Designing a minibinder against NusA

The starting design is a 71-residue minibinder with no settled position on its target, the transcription elongation factor NusA from Thermoprotei (possibly a single domain of it). All structures and binding outcomes here are computer predictions, not measurements.

Target: MCTVCVKSGILCPRCQSLVDRGEYDEVDMEVQKALLELEEKTHWPQLKDLVYHKSYKTNNLYIIVVSGSHLPPYFIAKFARKISEKLKSKVRIVEKTSSLKKMAAQLLVPANVLGVNILWLPDGSWQSIVRVPKKDSRLLPAKKENLEEILTKLSEMVVKIRFE

Starting design: GGKTIETYYKMNVDEEDPVYQRLRRLMYRIVRLQKKGKGKRRIRRLKRRILRILRRAAPTHPNIERIEKVV

A model of the two together, with the target as the first chain:
């Protein structure tokens, strides 16, 4: 979403189309506004390397999906802290990659991700199964169903979390 | 229950394996074609390619014959 639309709260036709298609929503606008304020206040040049993709909110947790050419752990930790202060909520940063296992590991910490399976269903469809130890089920940062939905959107394939 | 059926049709894959990455790309193409609601002939071709890859990579997997029937 463009800078002018985020700052003004008034959407141009292109940004309105993204909202109408469901590619962005109020959570994304809130997070992007906080990002712009952070960039303006802190004079933090490394923020220019951050590519914003999407955010999700469940209960009192923001899940912010980003990418970039160089996002070291120190930068991610500082970004999470600063954006969490702006949003007044817990924040979890997920780096968008082609690896479902890596995205799931970031999303589900401190729960462990054992691996991924393909489950082939009798109707000819399939699912990606993210395997988590049964003892870690209480460590999920949100409802299992919400996390599955987020991973499904990020991977563009149906994702289920199974405890074992 | 439901766990028994899921176990029957599962295949473990290493996500870092180039074979799995190739399968994932083919699966993505099928999902995108299904969203458009067309391309039935192309979907069948992609499924045959998936089957060829599975037969070469895991010919003795205990579930391979069952997976082949549903793909």
């Amino acid at each position: 979403m463009c800078t002018v639309c985020v700052k003004s709260g008034i959407l141009c036709p292109r940004c309105q189309s993204l909202v109408d298609r469901g590619e962005y929503d109020e959570v994304d606008m809130e997070v992007q506004k906080a990002l712009l304020e952070l960039e303006e206040k802190t004079h933090w040049p490394q923020l220019k390397d951050l590519v914003y993709h999407k955010s999700y909110k469940t209960n009192n947790l923001y899940i912010i999906v980003v990418s970039g050419s160089h996002l070291p752990p120190y930068f991610i930790a500082k970004f999470a802290r600063k954006i969490s202060e702006k949003l007044k909520s817990k924040v979890r940063i997920v780096e968008k990659t082609s690896s479902l296992k890596k995205m799931a590991a970031q999303l589900l910490v401190p729960a462990n991700v054992l691996g991924v399976n393909i489950l082939w269903l009798p109707d000819g469809s399939w699912q990606s199964i993210v395997r988590v130890p049964k003892k870690d089920s209480r460590l999920l940062p949100a409802k299992k169903e919400n996390l599955e939905e987020i991973l499904t959107k990020l991977s563009e394939m149906v994702v289920k979390i199974r405890f074992e | 229950g439901g766990k028994t059926i899921e176990t029957y049709y599962k295949m473990n894959v290493d996500e870092e394996d180039p074979v799995y990455q190739r399968l994932r790309r083919l699966m993505y193409r099928i999902v995108r074609l299904q969203k458009k609601g067309k391309g039935k002939r192309r979907i069948r071709r992609l499924k045959r390619r998936i089957l060829r890859i599975l037969r070469r990579a895991a010919p003795t997997h205990p579930n391979i014959e069952r997976i082949e029937k549903v793909v």

Each round alters the parent, the best design so far. Residues numbered up to 71 are the binder's, and those with higher numbers are the target's.

Round 1. Glutamate in place of Lys3 and glutamine in place of Glu15 alter two loop charges. With the parent unplaced, neither old residue has known partners. Predicted binding is reduced. The variant also fails to settle on the target, so no contacts explain the loss, and the parent stays.

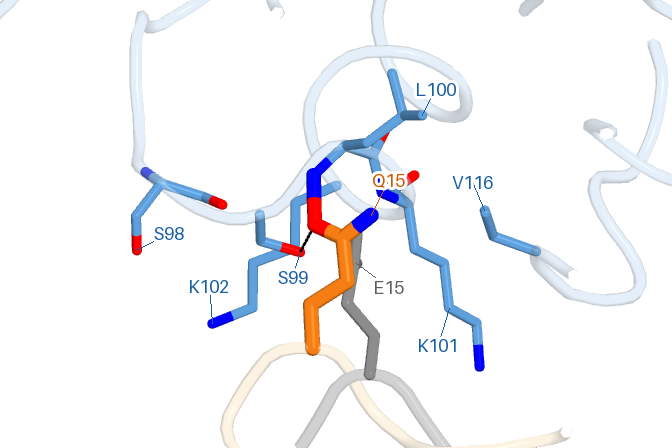
Glutamine in place of Glu15 near the target's Ser99 and Lys101, with the old side chain gray, the new one orange and target residues blue. The close-ups each come from a single predicted structure, whose polar contacts are dashed; some don't hold up in repeat predictions, and the text doesn't count them.

Round 2. Tyrosine goes in place of Lys10 in the strand, and asparagine in place of Arg32 in the first helix, neither having defined contacts. The result is a large predicted gain, and both are carried forward. The binder now docks, with Tyr10 against the target's Asn117 and Leu119, while Asn32 makes no lasting contact. The ring may help seat the strand, although the two effects are not separated.

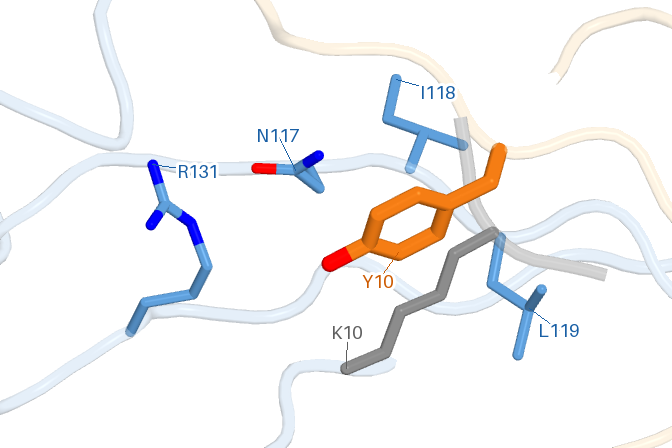
Tyrosine in place of Lys10, with the target's Asn117 and Leu119.

Round 3. Glutamine in place of Asn12 accompanies lysine in place of Gln34. Asn12 grazes the target's Val116, Asn117 and Arg131, and Gln34 has no stable partner. The pair is predicted to be severely damaging. The binder loses its defined position, which such sparse contacts do not explain.

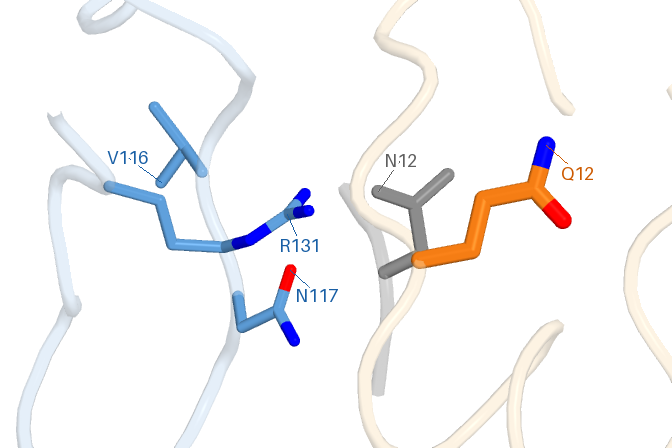
Glutamine in place of Asn12, with the target's Val116, Asn117 and Arg131.

Round 4. This round puts tryptophan in place of Tyr8 and leucine in place of Met27. Tyr8 rests on the target's Leu119, Leu121 and Pro122, while Met27 lies among Ile118, Trp120, Trp126 and Met157. Predicted binding is sharply reduced, and no reliable docking remains. Branched leucine may fit that hydrophobic cluster less well than flexible methionine, though the larger ring at position 8 could also be responsible.

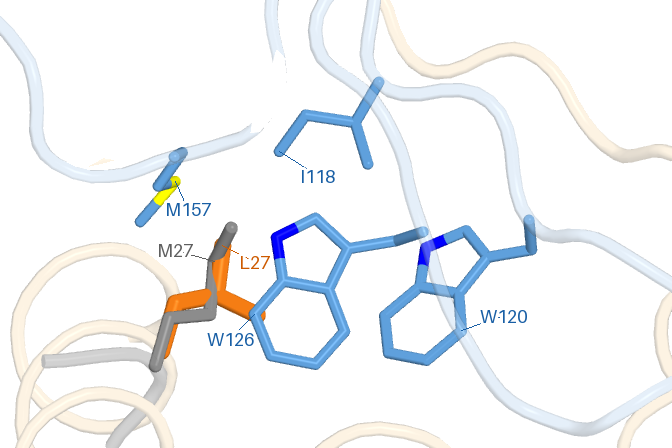
Leucine in place of Met27, with the target's Ile118, Trp120, Trp126 and Met157.

Round 5. Isoleucine goes in place of the lightly engaged Asn12, and asparagine in place of Arg24, which touches the target's Ser98 and hydrogen-bonds to its backbone. A large predicted loss follows, and the binder's placement becomes uncertain. Asparagine may be too short to reach Ser98, or isoleucine may suit the polar surroundings of position 12 poorly.

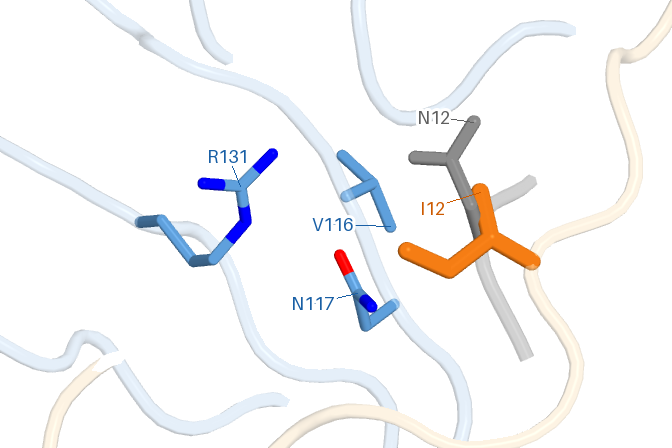
Isoleucine in place of Asn12, laid onto the parent's pose, with the target's Val116, Asn117 and Arg131.

Round 6. The replacements are leucine in place of Tyr10, which lies against the target's Asn117 and Leu119, and glutamine in place of Lys47, a second-helix residue touching Gly124. The variant is predicted to bind far worse and has no settled position. Leucine lacks tyrosine's reach and polar tip, a plausible cause, though Lys47 changes too.

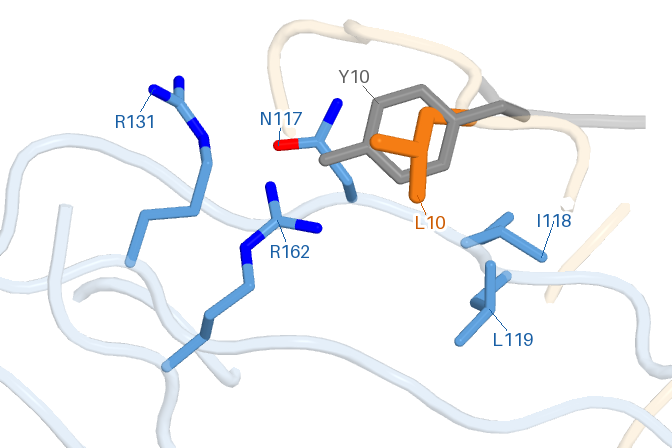
Leucine in place of Tyr10, with the target's Asn117, Leu119 and Arg162.

Round 7. Arginine returns in place of Asn32, alongside phenylalanine in place of Leu51 in the second helix. Neither old residue holds a contact with the target. Predicted binding is greatly improved, and this design becomes the parent. Phe51 reaches the target's Trp120 and Gly124, while Arg32 stays unengaged. The binder's Met11 gains a backbone hydrogen bond to Asn117 but loses side-chain contact with Ile118, and Val31 meets Met157. The longer reach at position 51 probably helps, although an indirect contribution from Arg32 remains possible.

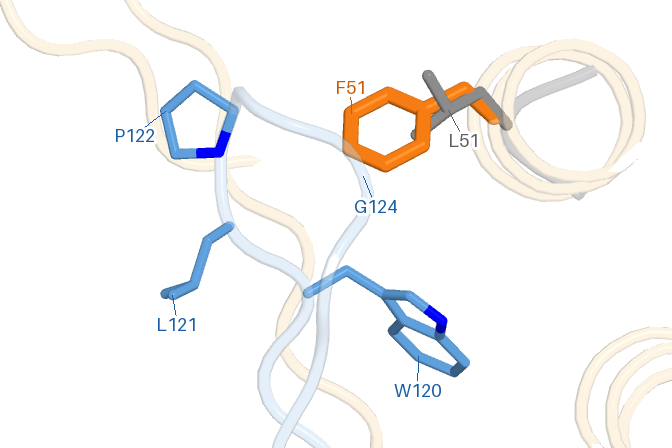
Phenylalanine in place of Leu51, with the target's Trp120 and Gly124.

Round 8. Aspartate in place of Asn12 is paired with tyrosine in place of Arg24. The old residues brush the target's strands and hydrogen-bond to the Ser98 backbone, respectively. The pair is predicted to impair binding. Asp12 bonds to Asn117 and Tyr24 leans on Met157, while the binder's Tyr28 leaves Met157 and the Ser155 backbone for Glu156. These new contacts apparently fail to repay those given up, including the Ser98 bond.

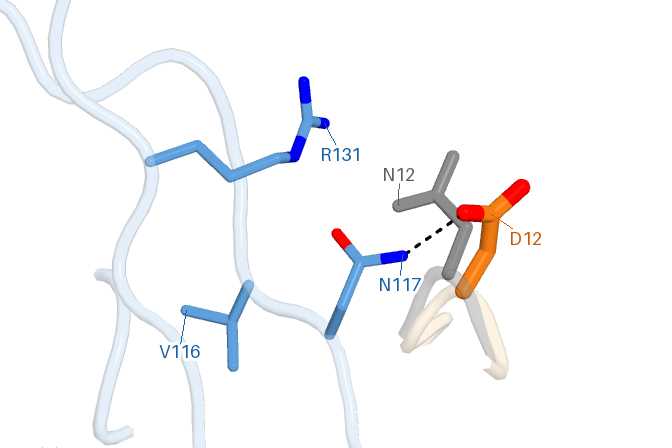
Aspartate in place of Asn12, with the target's Val116, Asn117 and Arg131.

Round 9. Arginine goes in place of Tyr10, and glutamine in place of Lys47, the neighbour of the target's Gly124. In this parent Tyr10 hydrogen-bonds to Asn117 and Arg162 and covers Asn117 and Leu119. Predicted binding is essentially unchanged, so the parent stays. Arg10 keeps only contact with Asn117, and Gln47 still meets Gly124. The Met11 bond to Asn117 and the Phe51 contact with Gly124 lapse. Tolerance of Gln47 here points toward Leu10 as the trouble in round 6, although the parents differ.

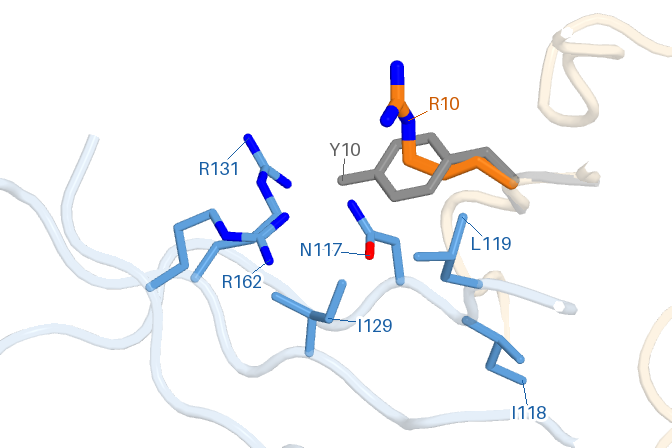
Arginine in place of Tyr10, with the target's Asn117, Leu119 and Arg162.

Round 10. Methionine in place of Tyr28 and valine in place of Ile30 alter the first helix. Tyr28 touches the target's Ser155 and Met157 and bonds to the Ser155 backbone, while Ile30 touches Trp126. Both are predicted to be tolerated, without displacing the parent. Met28 keeps Met157 and Val30 keeps Trp126, suggesting that the Ser155 bond is dispensable.

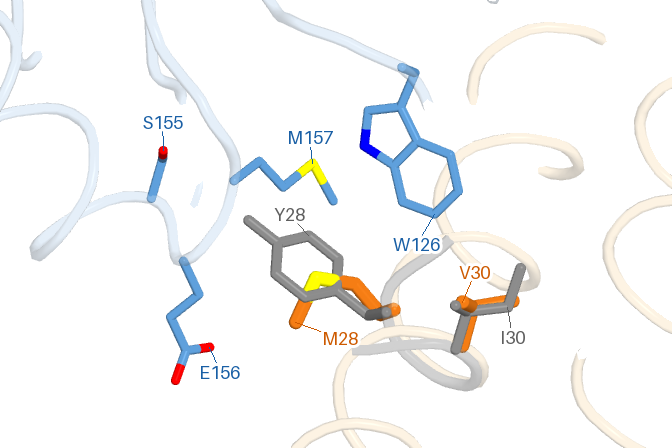
Methionine in place of Tyr28 and valine in place of Ile30, with the target's Trp126, Ser155 and Met157.

Round 11. Glutamine in place of Tyr10 removes the ring beside the target's Asn117 and Leu119, and valine in place of Leu23 shortens a side chain touching Trp120. This variant is predicted to bind worse. Gln10 retains both of tyrosine's hydrogen bonds and the Leu119 contact, and Val23 still meets Trp120. The binder's Ile67 replaces Glu6 against Pro122, however, and Met11 loses both Trp120 and its Asn117 bond. Looser packing around Trp120 may be the cost.

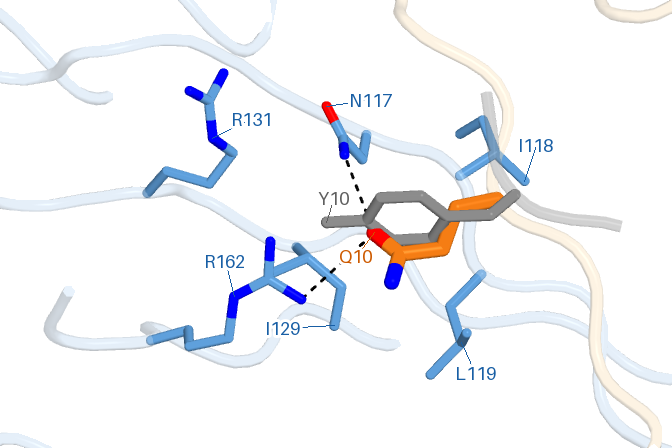
Glutamine in place of Tyr10, with the target's Asn117, Leu119 and Arg162.

Round 12. Serine goes in place of Tyr10, with its bonds to the target's Asn117 and Arg162, and arginine in place of Met11, which touches Trp120 and bonds through its backbone to Asn117 and Ile118. The outcome is a predicted loss. Ser10 keeps only the Asn117 bond, and Arg11 only the Ile118 pairing. The binder's Tyr20 also leaves Ile118, and Leu23 leaves Trp120. A charge beside this hydrophobic patch may disturb it, though the smaller residue at position 10 could share the blame.

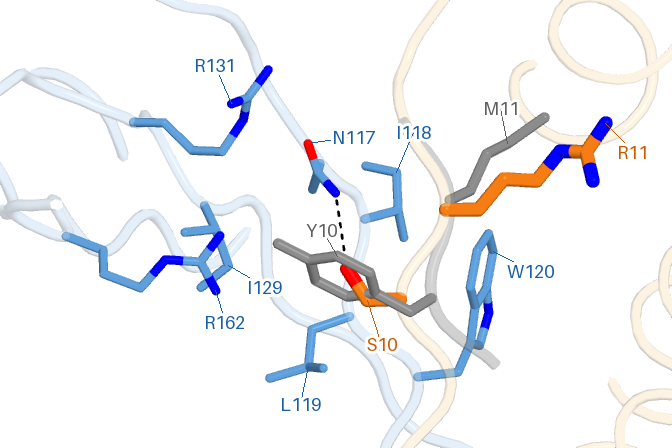
Serine in place of Tyr10 and arginine in place of Met11, with the target's Asn117, Ile118 and Trp120.

Round 13. Phenylalanine is introduced in place of both Tyr9 and Met27. Tyr9 pairs its backbone with the target's Trp120 and rests against it, while Met27 sits in the hydrophobic cluster. The combination is predicted to be highly damaging. Phe9 preserves its contacts, but Phe27 keeps only Trp120 and Trp126, losing Ile118 and Met157. Tyr28 and Val31 also part from Met157, and Met11 loses its Asn117 bond. A rigid ring at position 27 probably shifts the helix, consistent with the suspected preference for methionine in round 4.

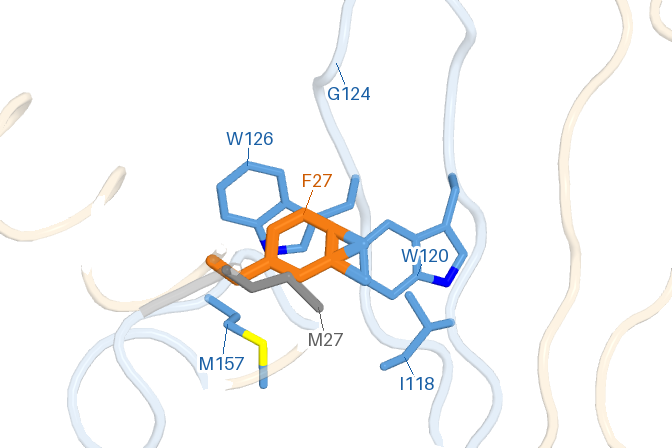
Phenylalanine in place of Met27, with the target's Ile118, Trp120, Trp126 and Met157.

Round 14. Tryptophan goes in place of Tyr28, beside the target's Ser155 and Met157, and arginine in place of Lys35, which forms a salt bridge with Glu156. Predicted binding holds level, and the parent is kept. Trp28 lies against Glu156 and Met157, and Arg35 maintains the bridge. This edge seems to have room for a larger ring and either positive residue.

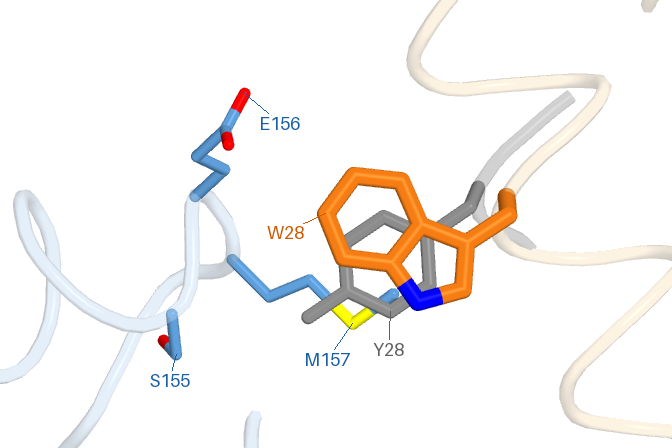
Tryptophan in place of Tyr28, with the target's Ser155, Glu156 and Met157.

Round 15. Valine in place of Ile30, against the target's Trp126, now accompanies histidine in place of Lys47, against Gly124. There is no clear predicted gain or loss, and neither is adopted. Both contacts persist, so neither seems to require a particular side chain.

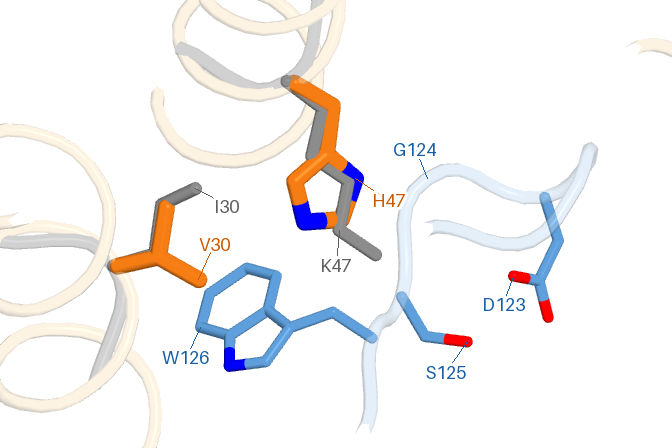
Histidine in place of Lys47 and valine in place of Ile30, with the target's Gly124 and Trp126.

Round 16. Isoleucine goes in place of Glu6, which touches the target's Pro122, and methionine in place of Phe51, which touches Trp120 and Gly124. The pair is predicted to be tolerated, leaving the parent in place. Ile6 keeps Pro122, while Met51 keeps only Gly124. Reach may therefore matter more at position 51 than an aromatic ring.

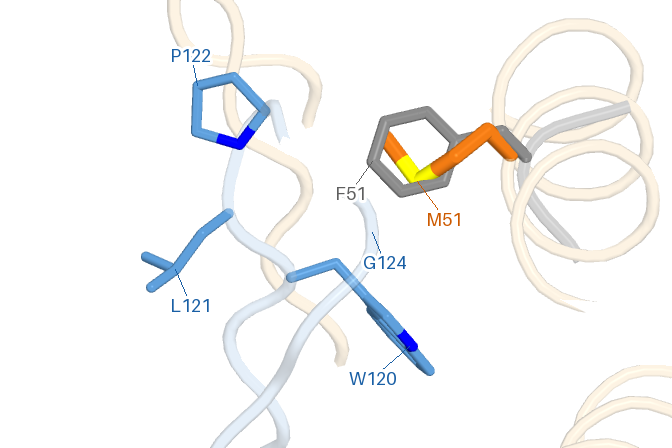
Methionine in place of Phe51, with the target's Trp120 and Gly124.

Round 17. Phenylalanine in place of the lightly engaged Asn12 comes with asparagine in place of Tyr28, the partner of the target's Ser155 and Met157. Predicted binding is about the same, and the parent stands. Phe12 lies against Asn117 and Arg131, Asn28 only skims Met157, and the binder's Arg24 now meets Met157 as well. Gains and losses may cancel, or both positions may simply be permissive.

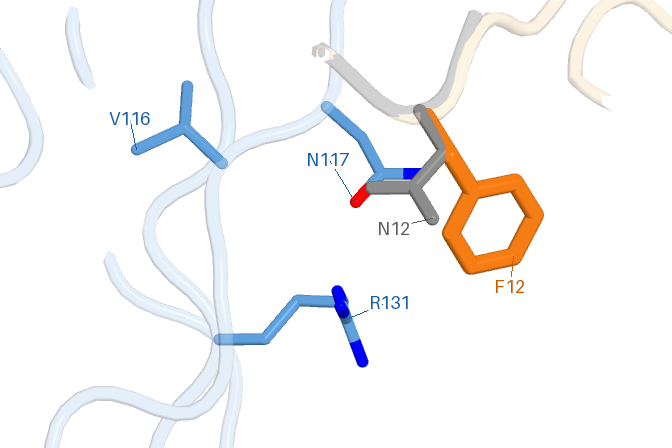
Phenylalanine in place of Asn12, with the target's Asn117 and Arg131.

Round 18. Tyrosine goes in place of Gly2, a loop residue without a steady partner, and glutamine in place of Asn12, which grazes the target's strands. Neither is carried forward, since predicted binding hardly moves. Tyr2 stays unengaged, Gln12 touches Asn117, and Met11 loses its bond there. The loss in round 3 thus probably reflects Lys34 or the earlier parent more than Gln12 itself.

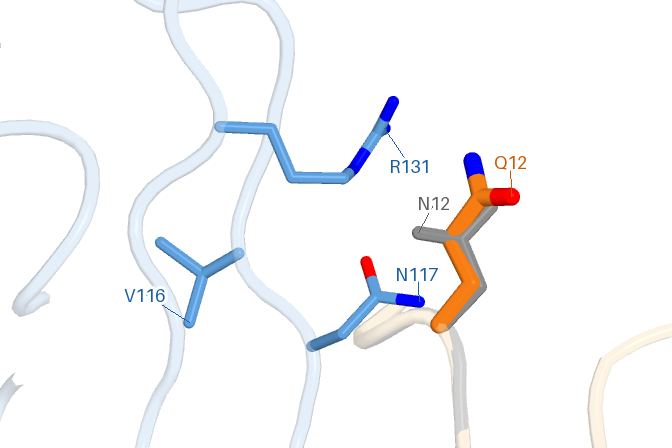
Glutamine in place of Asn12, with the target's Val116, Asn117 and Arg131.

Round 19. Glutamate goes in place of Tyr8, which rests on the target's Leu119, Leu121 and Pro122, and tyrosine in place of Glu15, which hydrogen-bonds to Ser99. Predicted binding is again effectively unchanged, and the parent remains. Glu8 keeps the same partners. Tyr15 touches Ser99 and Lys101 and bonds to the backbone of Leu100 and Lys101, while Arg24 loses its Ser98 bond. These exchanges may offset one another.

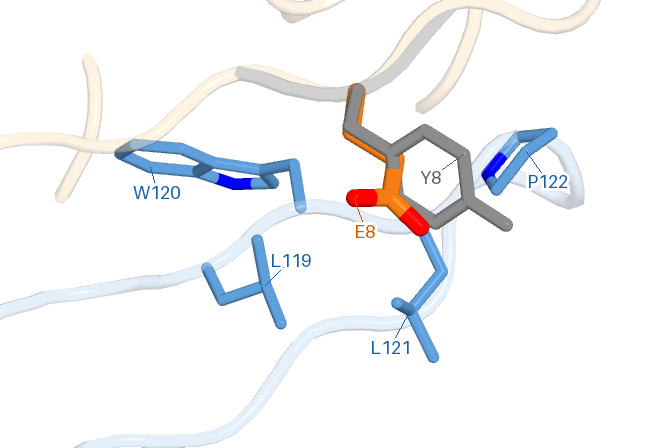
Glutamate in place of Tyr8, with the target's Leu119, Leu121 and Pro122.

The best design is that of round 7. It has a confidently modelled interface and is predicted to bind far better than the start, differing only by tyrosine in place of Lys10 and phenylalanine in place of Leu51.

Final design: GGKTIETYYYMNVDEEDPVYQRLRRLMYRIVRLQKKGKGKRRIRRLKRRIFRILRRAAPTHPNIERIEKVV

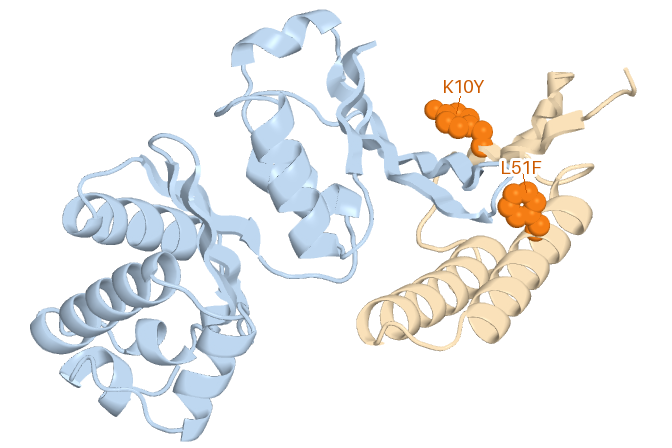
The final complex, with the target pale blue, the binder pale orange and side chains that differ from the start as orange spheres.

The predictions favor a binder that pairs with the target's strand and covers the hydrophobic patch beside it. The backbones of Tyr9, Met11 and Val13 bond to the target's Trp120, Ile118 and Val116, respectively. Position 10 suits a long side chain with a polar end, tyrosine or arginine, facing Asn117. Flexible methionine is favored at position 27, among Ile118, Trp120, Trp126 and Met157, and phenylalanine or methionine at position 51, reaching Gly124. Met11, Leu23, Ile50 and Leu54 add hydrophobic cover for Trp120. At the rim, Arg24 reaches Ser98, and either positive residue at 35 meets Glu156, while positions 6, 8, 12, 15, 28, 30 and 47 accept some variation.

Because replacements come in pairs, the cautions are inferences. The predictions argue against leucine or phenylalanine at 27, leucine or serine at 10, arginine at 11, glutamine at 10 together with valine at 23, and giving up Arg24 while also altering Asn12.